# Fitting a helical minibinder to a MobA/VirD2-like nuclease domain

A surface that mixes greasy and charged side chains poses a double problem: a binder must cover the nonpolar groups without cutting the charges off from water or a partner. The site considered here, on a MobA/VirD2-like nuclease domain-containing protein from Bacteroidota, sets methionine, leucine and tyrosine among acidic and basic residues. Nothing was tested at the bench, so all structures and effects on binding are a model's predictions.

Target sequence: MIAKIGKGSNMYGAILYNQQKVETENGAVLLLNKIPDTMDGRYSVAYFNKCFEPYLSANIKTEKTVRHISLNPDPKDRVSDEQFTEMAQEYMERMGYGNQPYIVFKHTDIDRTHIHIVSVAQFSKKIHS

Starting minibinder, 63 residues: MTEKEFLKITDIKEKKRIAKEAVKKMVEAMSGDYPDENFKEIVDFGANAAMYLLLVKEAEENQ

The binder initially met the target mainly through its third helix. Each trial placed mutations in the best design so far and was compared with it, and mutations were carried forward only where stated.

## The rim of the interface

Trial 1 made V27E in the binder's second helix, where valine had only grazed target D77. The variant was less likely to bind, by the model. It could not be placed reliably on the target, perhaps because the new carboxylate was repelled by D77 in this setting.

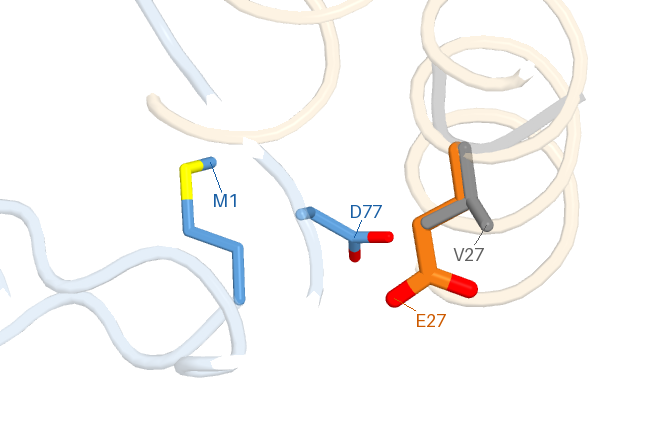
V27E near target M1 and D77, with the old side chain gray, the new one orange and target residues blue. Throughout, dashed lines are the polar contacts of just the one model drawn; the text follows the consensus of the predictions, so the two can differ.

Trial 2 combined F39N, V43I and L55S. Binder F39 had rested against target E82, Q83 and E86, V43 against target E86, and L55 against target M95. The calculation disfavored the set and gave no dependable complex. Putting polar groups in place of F39 and L55 may have cost nonpolar contact, although no single mutation could be blamed.

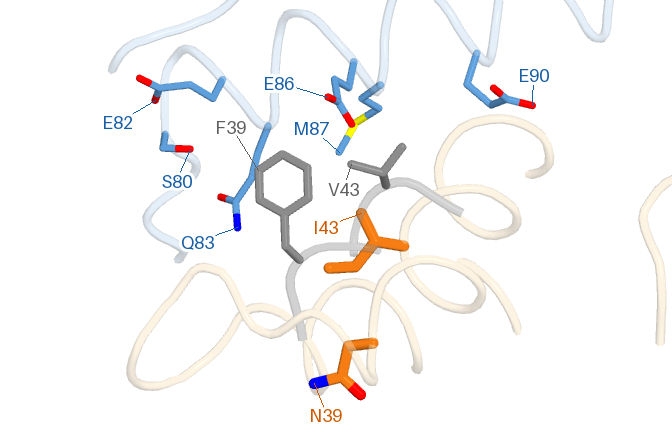
V43I and F39N beside target E82, Q83, E86 and M87.

In trial 3, E3H replaced a glutamate in the first helix that had formed a salt bridge with target K125. This was expected to be a weaker binder, and its placement was uncertain. Histidine is mostly uncharged at neutral pH, so it probably could not preserve the attraction to lysine.

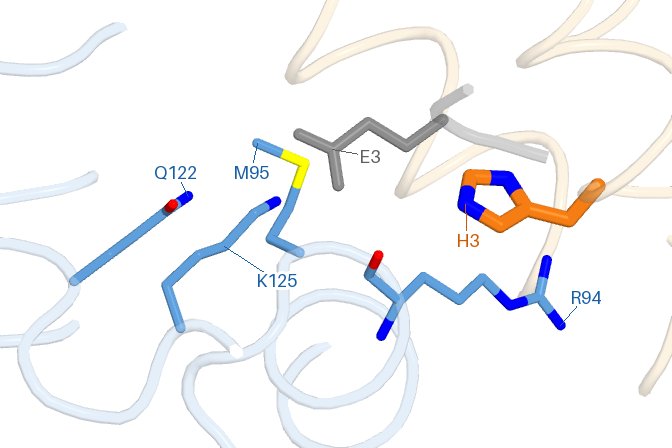
E3H with target R94, M95, Q122 and K125.

Trial 4 introduced M26F, F39L and I42L. Binder M26 had brushed target M1 and M87, while F39 had covered target E82, Q83 and E86, and I42 had met target Q83. The combination was disfavored by the calculation, with no clear binding geometry. All three positions stayed hydrophobic, which suggested a problem of shape somewhere among them.

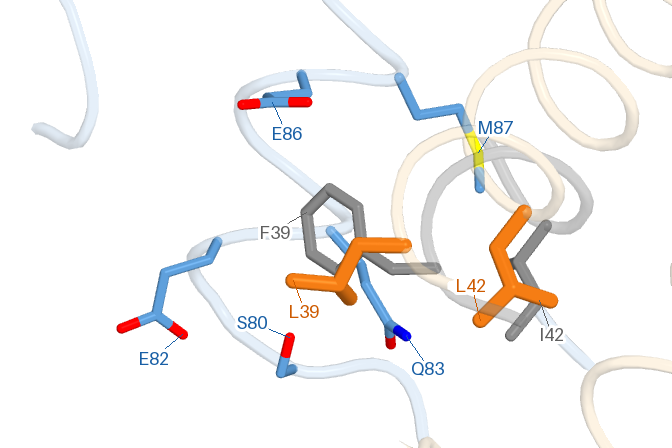
F39L and I42L near target E82, Q83, E86 and M87.

Trial 5 made F39S alone, removing the ring that had lain across target E82, Q83 and E86. By the model, binding became less likely, and no convincing arrangement emerged. Even glutamate and glutamine have methylene groups on which a nonpolar side chain can rest, and serine was probably too small and polar to use them.

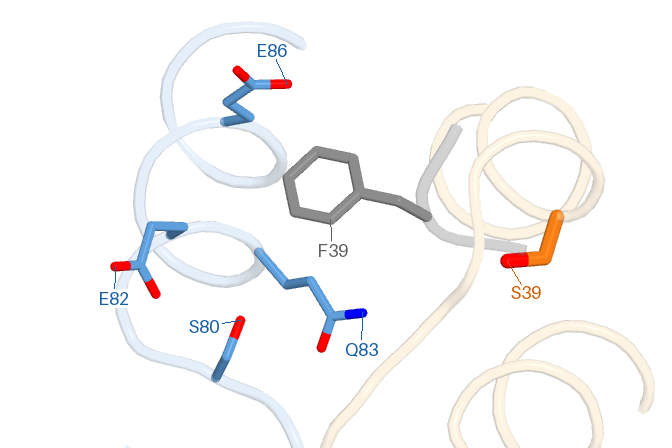
F39S opposite target S80, E82, Q83 and E86.

The mutation in trial 6, N48D, replaced an amide that had hydrogen-bonded to target R94. The result was expected to be a weaker binder. An acid beside arginine might seem attractive, but no trustworthy complex showed such a pair. Binder D44 already formed a salt bridge with R94, and a second acid one turn away may have repelled D44.

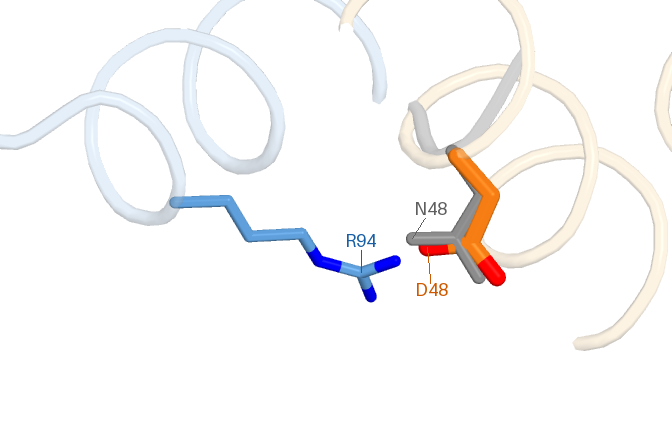
N48D beside target R94.

Trial 7 used E58D to shorten the binder side chain that had made a salt bridge with target K7. The calculation disfavored it and left the contacts unresolved. Aspartate keeps the charge but has one less methylene, so lost reach was a plausible cause.

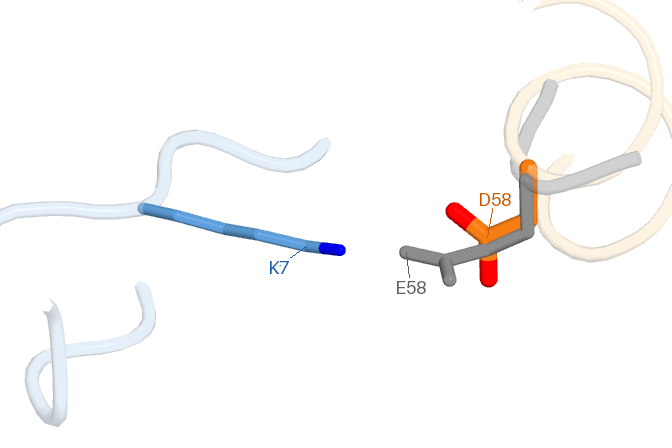
E58D beside target K7.

## The nonpolar center and the charged loop

Trial 8 made A50M in the third helix, where the alanine methyl had touched target L71 and Y91. The variant was far more likely to bind, by the model, and became the best design so far. M50 kept both neighbors and also reached target M87, while binder M30 gained contact with target R78. The long, flexible methionine probably filled nonpolar space that alanine had left empty, shielding more greasy surface from water.

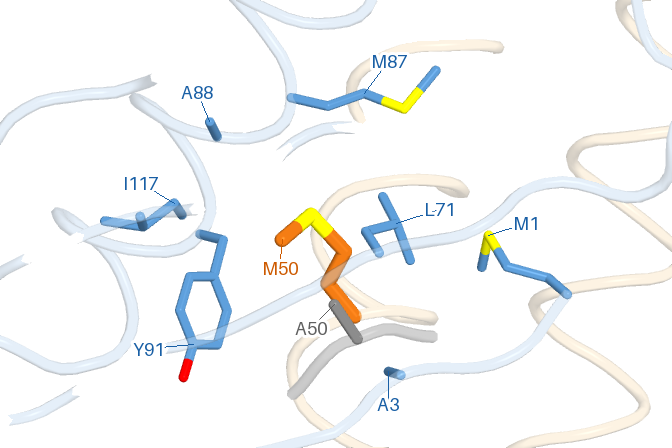
A50M among target M1, L71, M87 and Y91.

Trial 9 applied V27E to the design carrying M50, in which V27 lay against target D77. This was expected to be a much weaker binder, and it found no reliable position. As in trial 1, repulsion between acids was a reasonable suspect, and M50 alone did not appear to offset it.

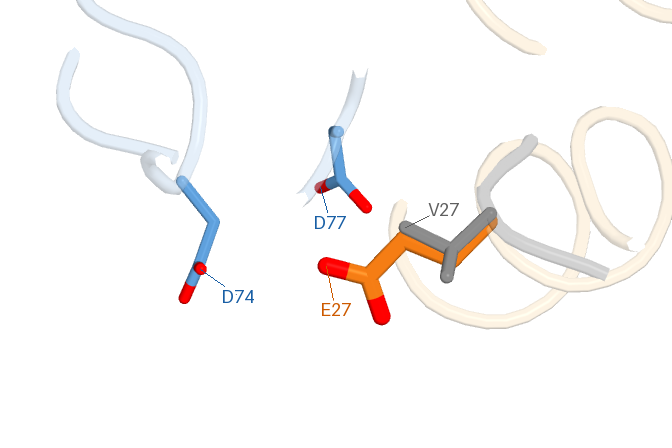
V27E near target D74 and D77.

Trial 10 joined V27E with F39L and L54H. Binder V27 had touched target D77, F39 had covered target E82, Q83 and E86, and L54 had met target A3, K4, I5 and Y91. The calculation favored this variant, and all three mutations were carried forward with M50 as the best design so far.

Binder H54 stayed against target I5 and Y91, exchanged A3 and K4 for M95, and formed a hydrogen bond to Y91. Binder E27 made a salt bridge with target K76, though it remained close to the like charge of D77. Binder L39 kept target E82 and Q83 but gave up E86. Elsewhere, binder V43 and M51 gained target M87 and R94, respectively, while binder E3, M30 and L53 lost their respective contacts with target M95, R78 and A3.

The new hydrogen bond and salt bridge may have outweighed these losses, but the credit could not be divided. V27E had been disfavored twice alone, and F39L once in other company. A mutation's result in one background therefore need not forecast the result of a combination containing it.

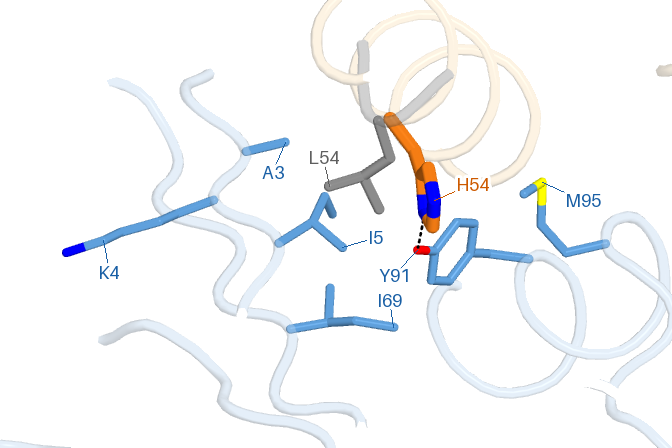
L54H among target A3, K4, I5, Y91 and M95.

## The face of the third helix and its flanks

Trial 11 combined M30E, M50I and L53I. Binder M30 had contacted target D77 and V79, M50 had nestled among target M1, L71, M87 and Y91, and L53 had touched target M1. The model made binding far less likely and offered no secure placement. The added acid or the stiffer, β-branched isoleucines could each have disturbed the fit.

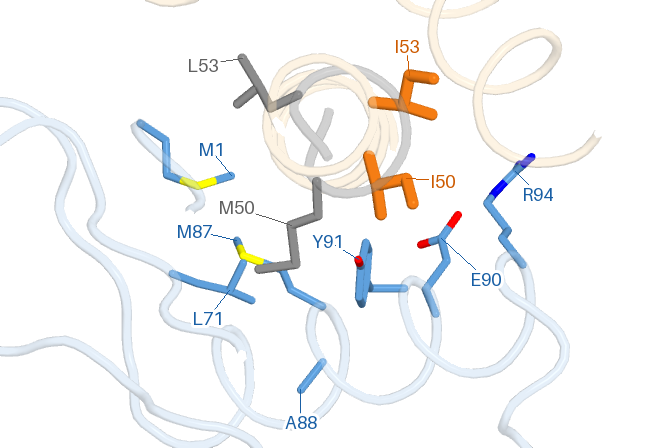
M50I and L53I with target M1, L71, M87 and Y91.

Trial 12 made N48K, H54D and E58W. Binder N48 had hydrogen-bonded to target R94, H54 had bonded to target Y91 beside I5 and M95, and E58 had only skimmed target K7. The set was strongly disfavored by the calculation, and its contacts could not be trusted. Lysine facing arginine and aspartate in nonpolar surroundings were both plausible liabilities, and the tryptophan's share was unknown.

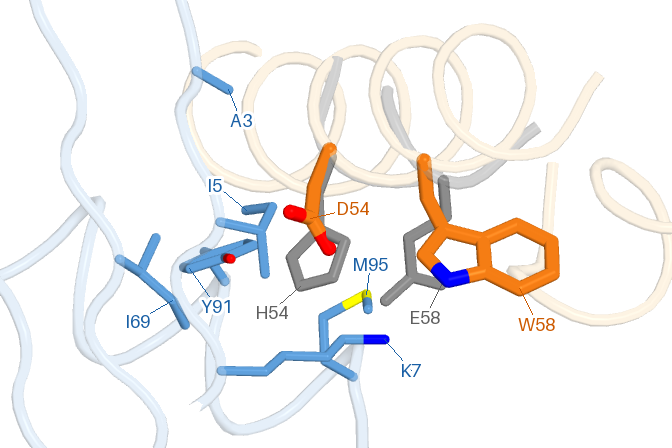
H54D and E58W near target I5, K7, Y91 and M95.

In trial 13, A47I enlarged an alanine that had sat against target E90, Y91 and R94. A much weaker binder was expected. The modelled binder moved, bringing I47 against target N10, G13, A14 and Y17. Unlike the alanine at binder position 50, this one apparently had little spare room, and a branched replacement may have pushed the helices apart.

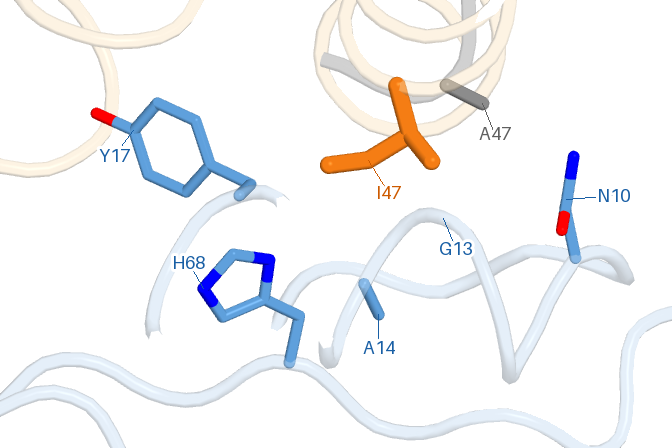
A47I with target N10, G13, A14 and Y17.

Trial 14 brought together L39Y, A47I and L53P. Binder L39 had met target E82 and Q83, A47 had adjoined target E90, Y91 and R94, and L53 had touched target M1. The calculation heavily disfavored the variant, and no definite complex formed. A47I had already been costly alone, and proline, which lacks a backbone amide hydrogen, may also have disrupted the helix. The tyrosine's effect could not be separated.

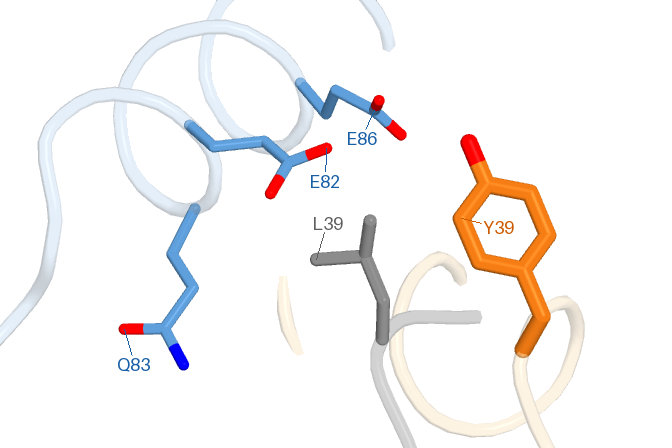
L39Y opposite target E82, Q83 and E86.

Trial 15 isolated M30E, changing the second-helix methionine that had leaned on target D77 and V79. By the model, this variant was far less likely to bind. Its position was unresolved, but a carboxylate would plausibly suit neither the acid nor the valine. This mutation could have accounted for trial 11, leaving the isoleucines there unjudged.

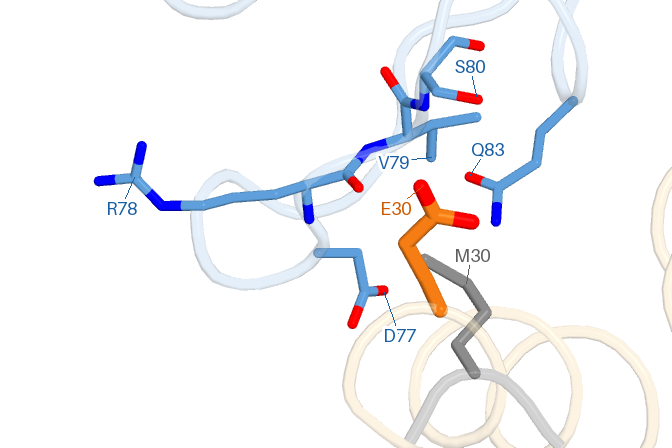
M30E beside target D77, R78 and V79.

Trial 16 made V43W, where valine had fitted against target E86, M87 and E90. The variant was expected to be a far weaker binder and had no well-defined seat on the target. The large indole probably needed more room than the facing helices allowed.

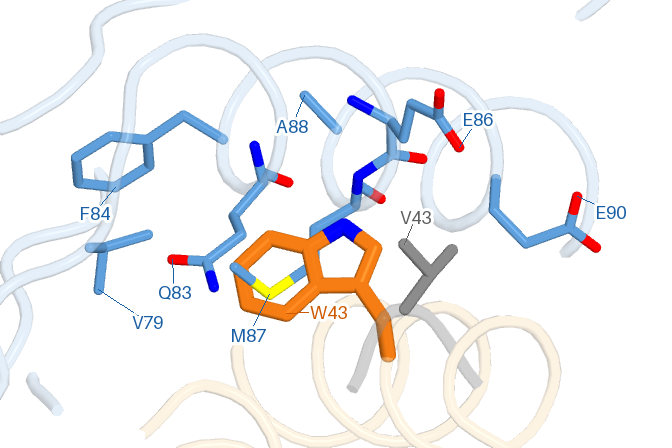
V43W among target Q83, E86, M87 and E90.

Trial 17 combined L39N, V43W and K57L. Binder L39 had contacted target E82 and Q83, V43 had met target E86, M87 and E90, and K57 had just reached target A3 and I5. The calculation strongly disfavored the set, leaving no credible contacts to inspect. Crowding by tryptophan remained a likely cause, and the other mutations did not compensate.

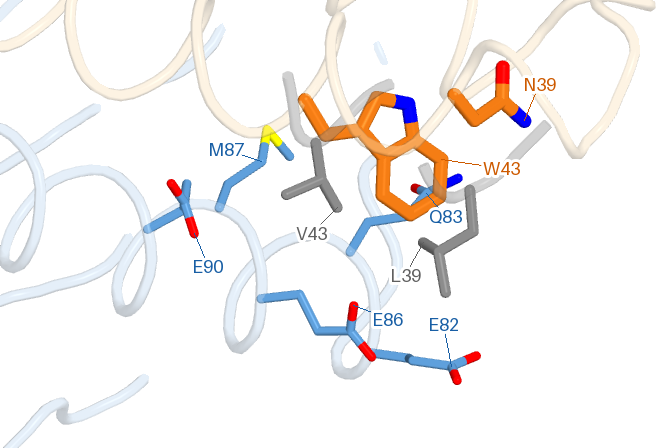
V43W and L39N near target E82, Q83, E86, M87 and E90.

In trial 18, M51Y replaced a methionine that had lain along target Y91, R94 and M95. Binding was less likely, by the model. The binder adopted another orientation, with Y51 against target N10 and Y12. A rigid ring may have been unable to follow the surface that flexible methionine had matched.

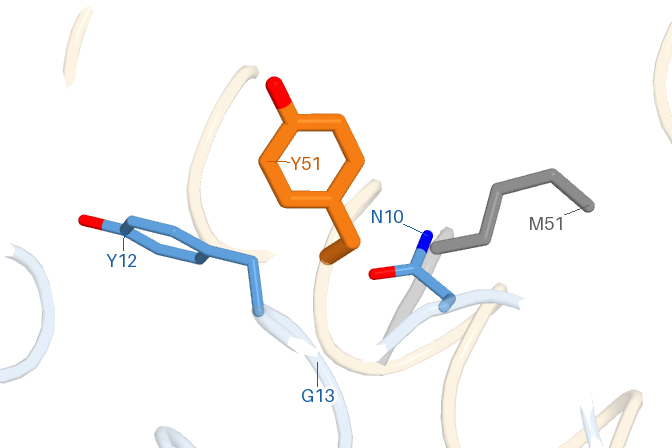
M51Y with target N10, Y12 and G13.

Trial 19 made L53E, altering the leucine that had rested on target M1. This was expected to be a much weaker binder, and the model could not settle its position. Glutamate probably removed a hydrophobic contact while bringing a charge that methionine could not balance.

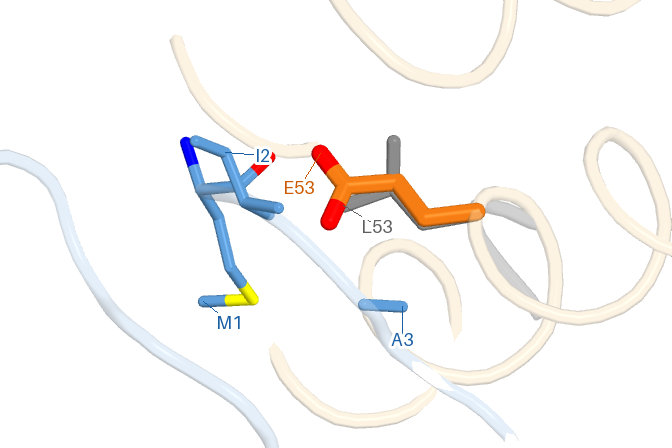
L53E beside target M1, I2 and A3.

## What this target wants from a binder

The best design overall came from trial 10 and carried V27E, F39L, A50M and L54H. It was far more likely to bind than the start, by the model, and its interface was predicted with confidence.

Final sequence: MTEKEFLKITDIKEKKRIAKEAVKKMEEAMSGDYPDENLKEIVDFGANAMMYLHLVKEAEENQ

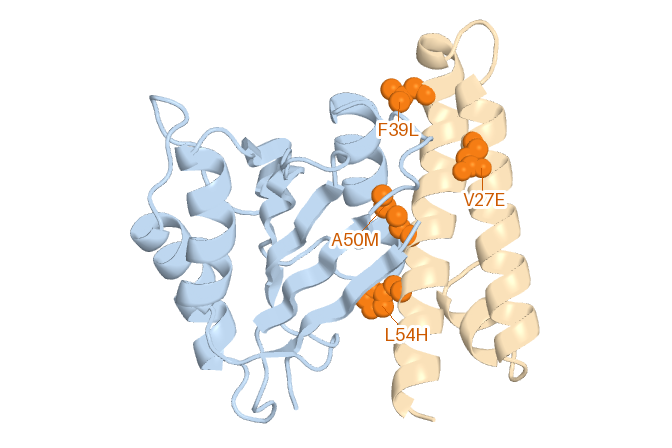
The whole final complex, with the target pale blue, the binder pale orange and side chains that differ from the start as orange spheres.

The predictions favored a largely nonpolar helix face laid over target L71, M87, Y91 and M95, with size matched to each binder position. Methionine at 50 gave the clearest gain, whereas 47 suited alanine over isoleucine, 43 valine over tryptophan, and 51 methionine over tyrosine. On the flanks, the calculation preferred hydrophobic residues at 30, 39 and 53. Binder M26, I42 and L55 also made contact, though none was varied alone.

The favored polar groups had specific partners: binder D44 and N48 met target R94, binder H54 met target Y91, and binder E27 met target K76. The last two were supported only together and alongside L39. The predictions argued against V27E alone, acids at 30, 48 or 53, serine at 39, and the bulkier replacements at 43 and 47 that probably crowded the facing helices.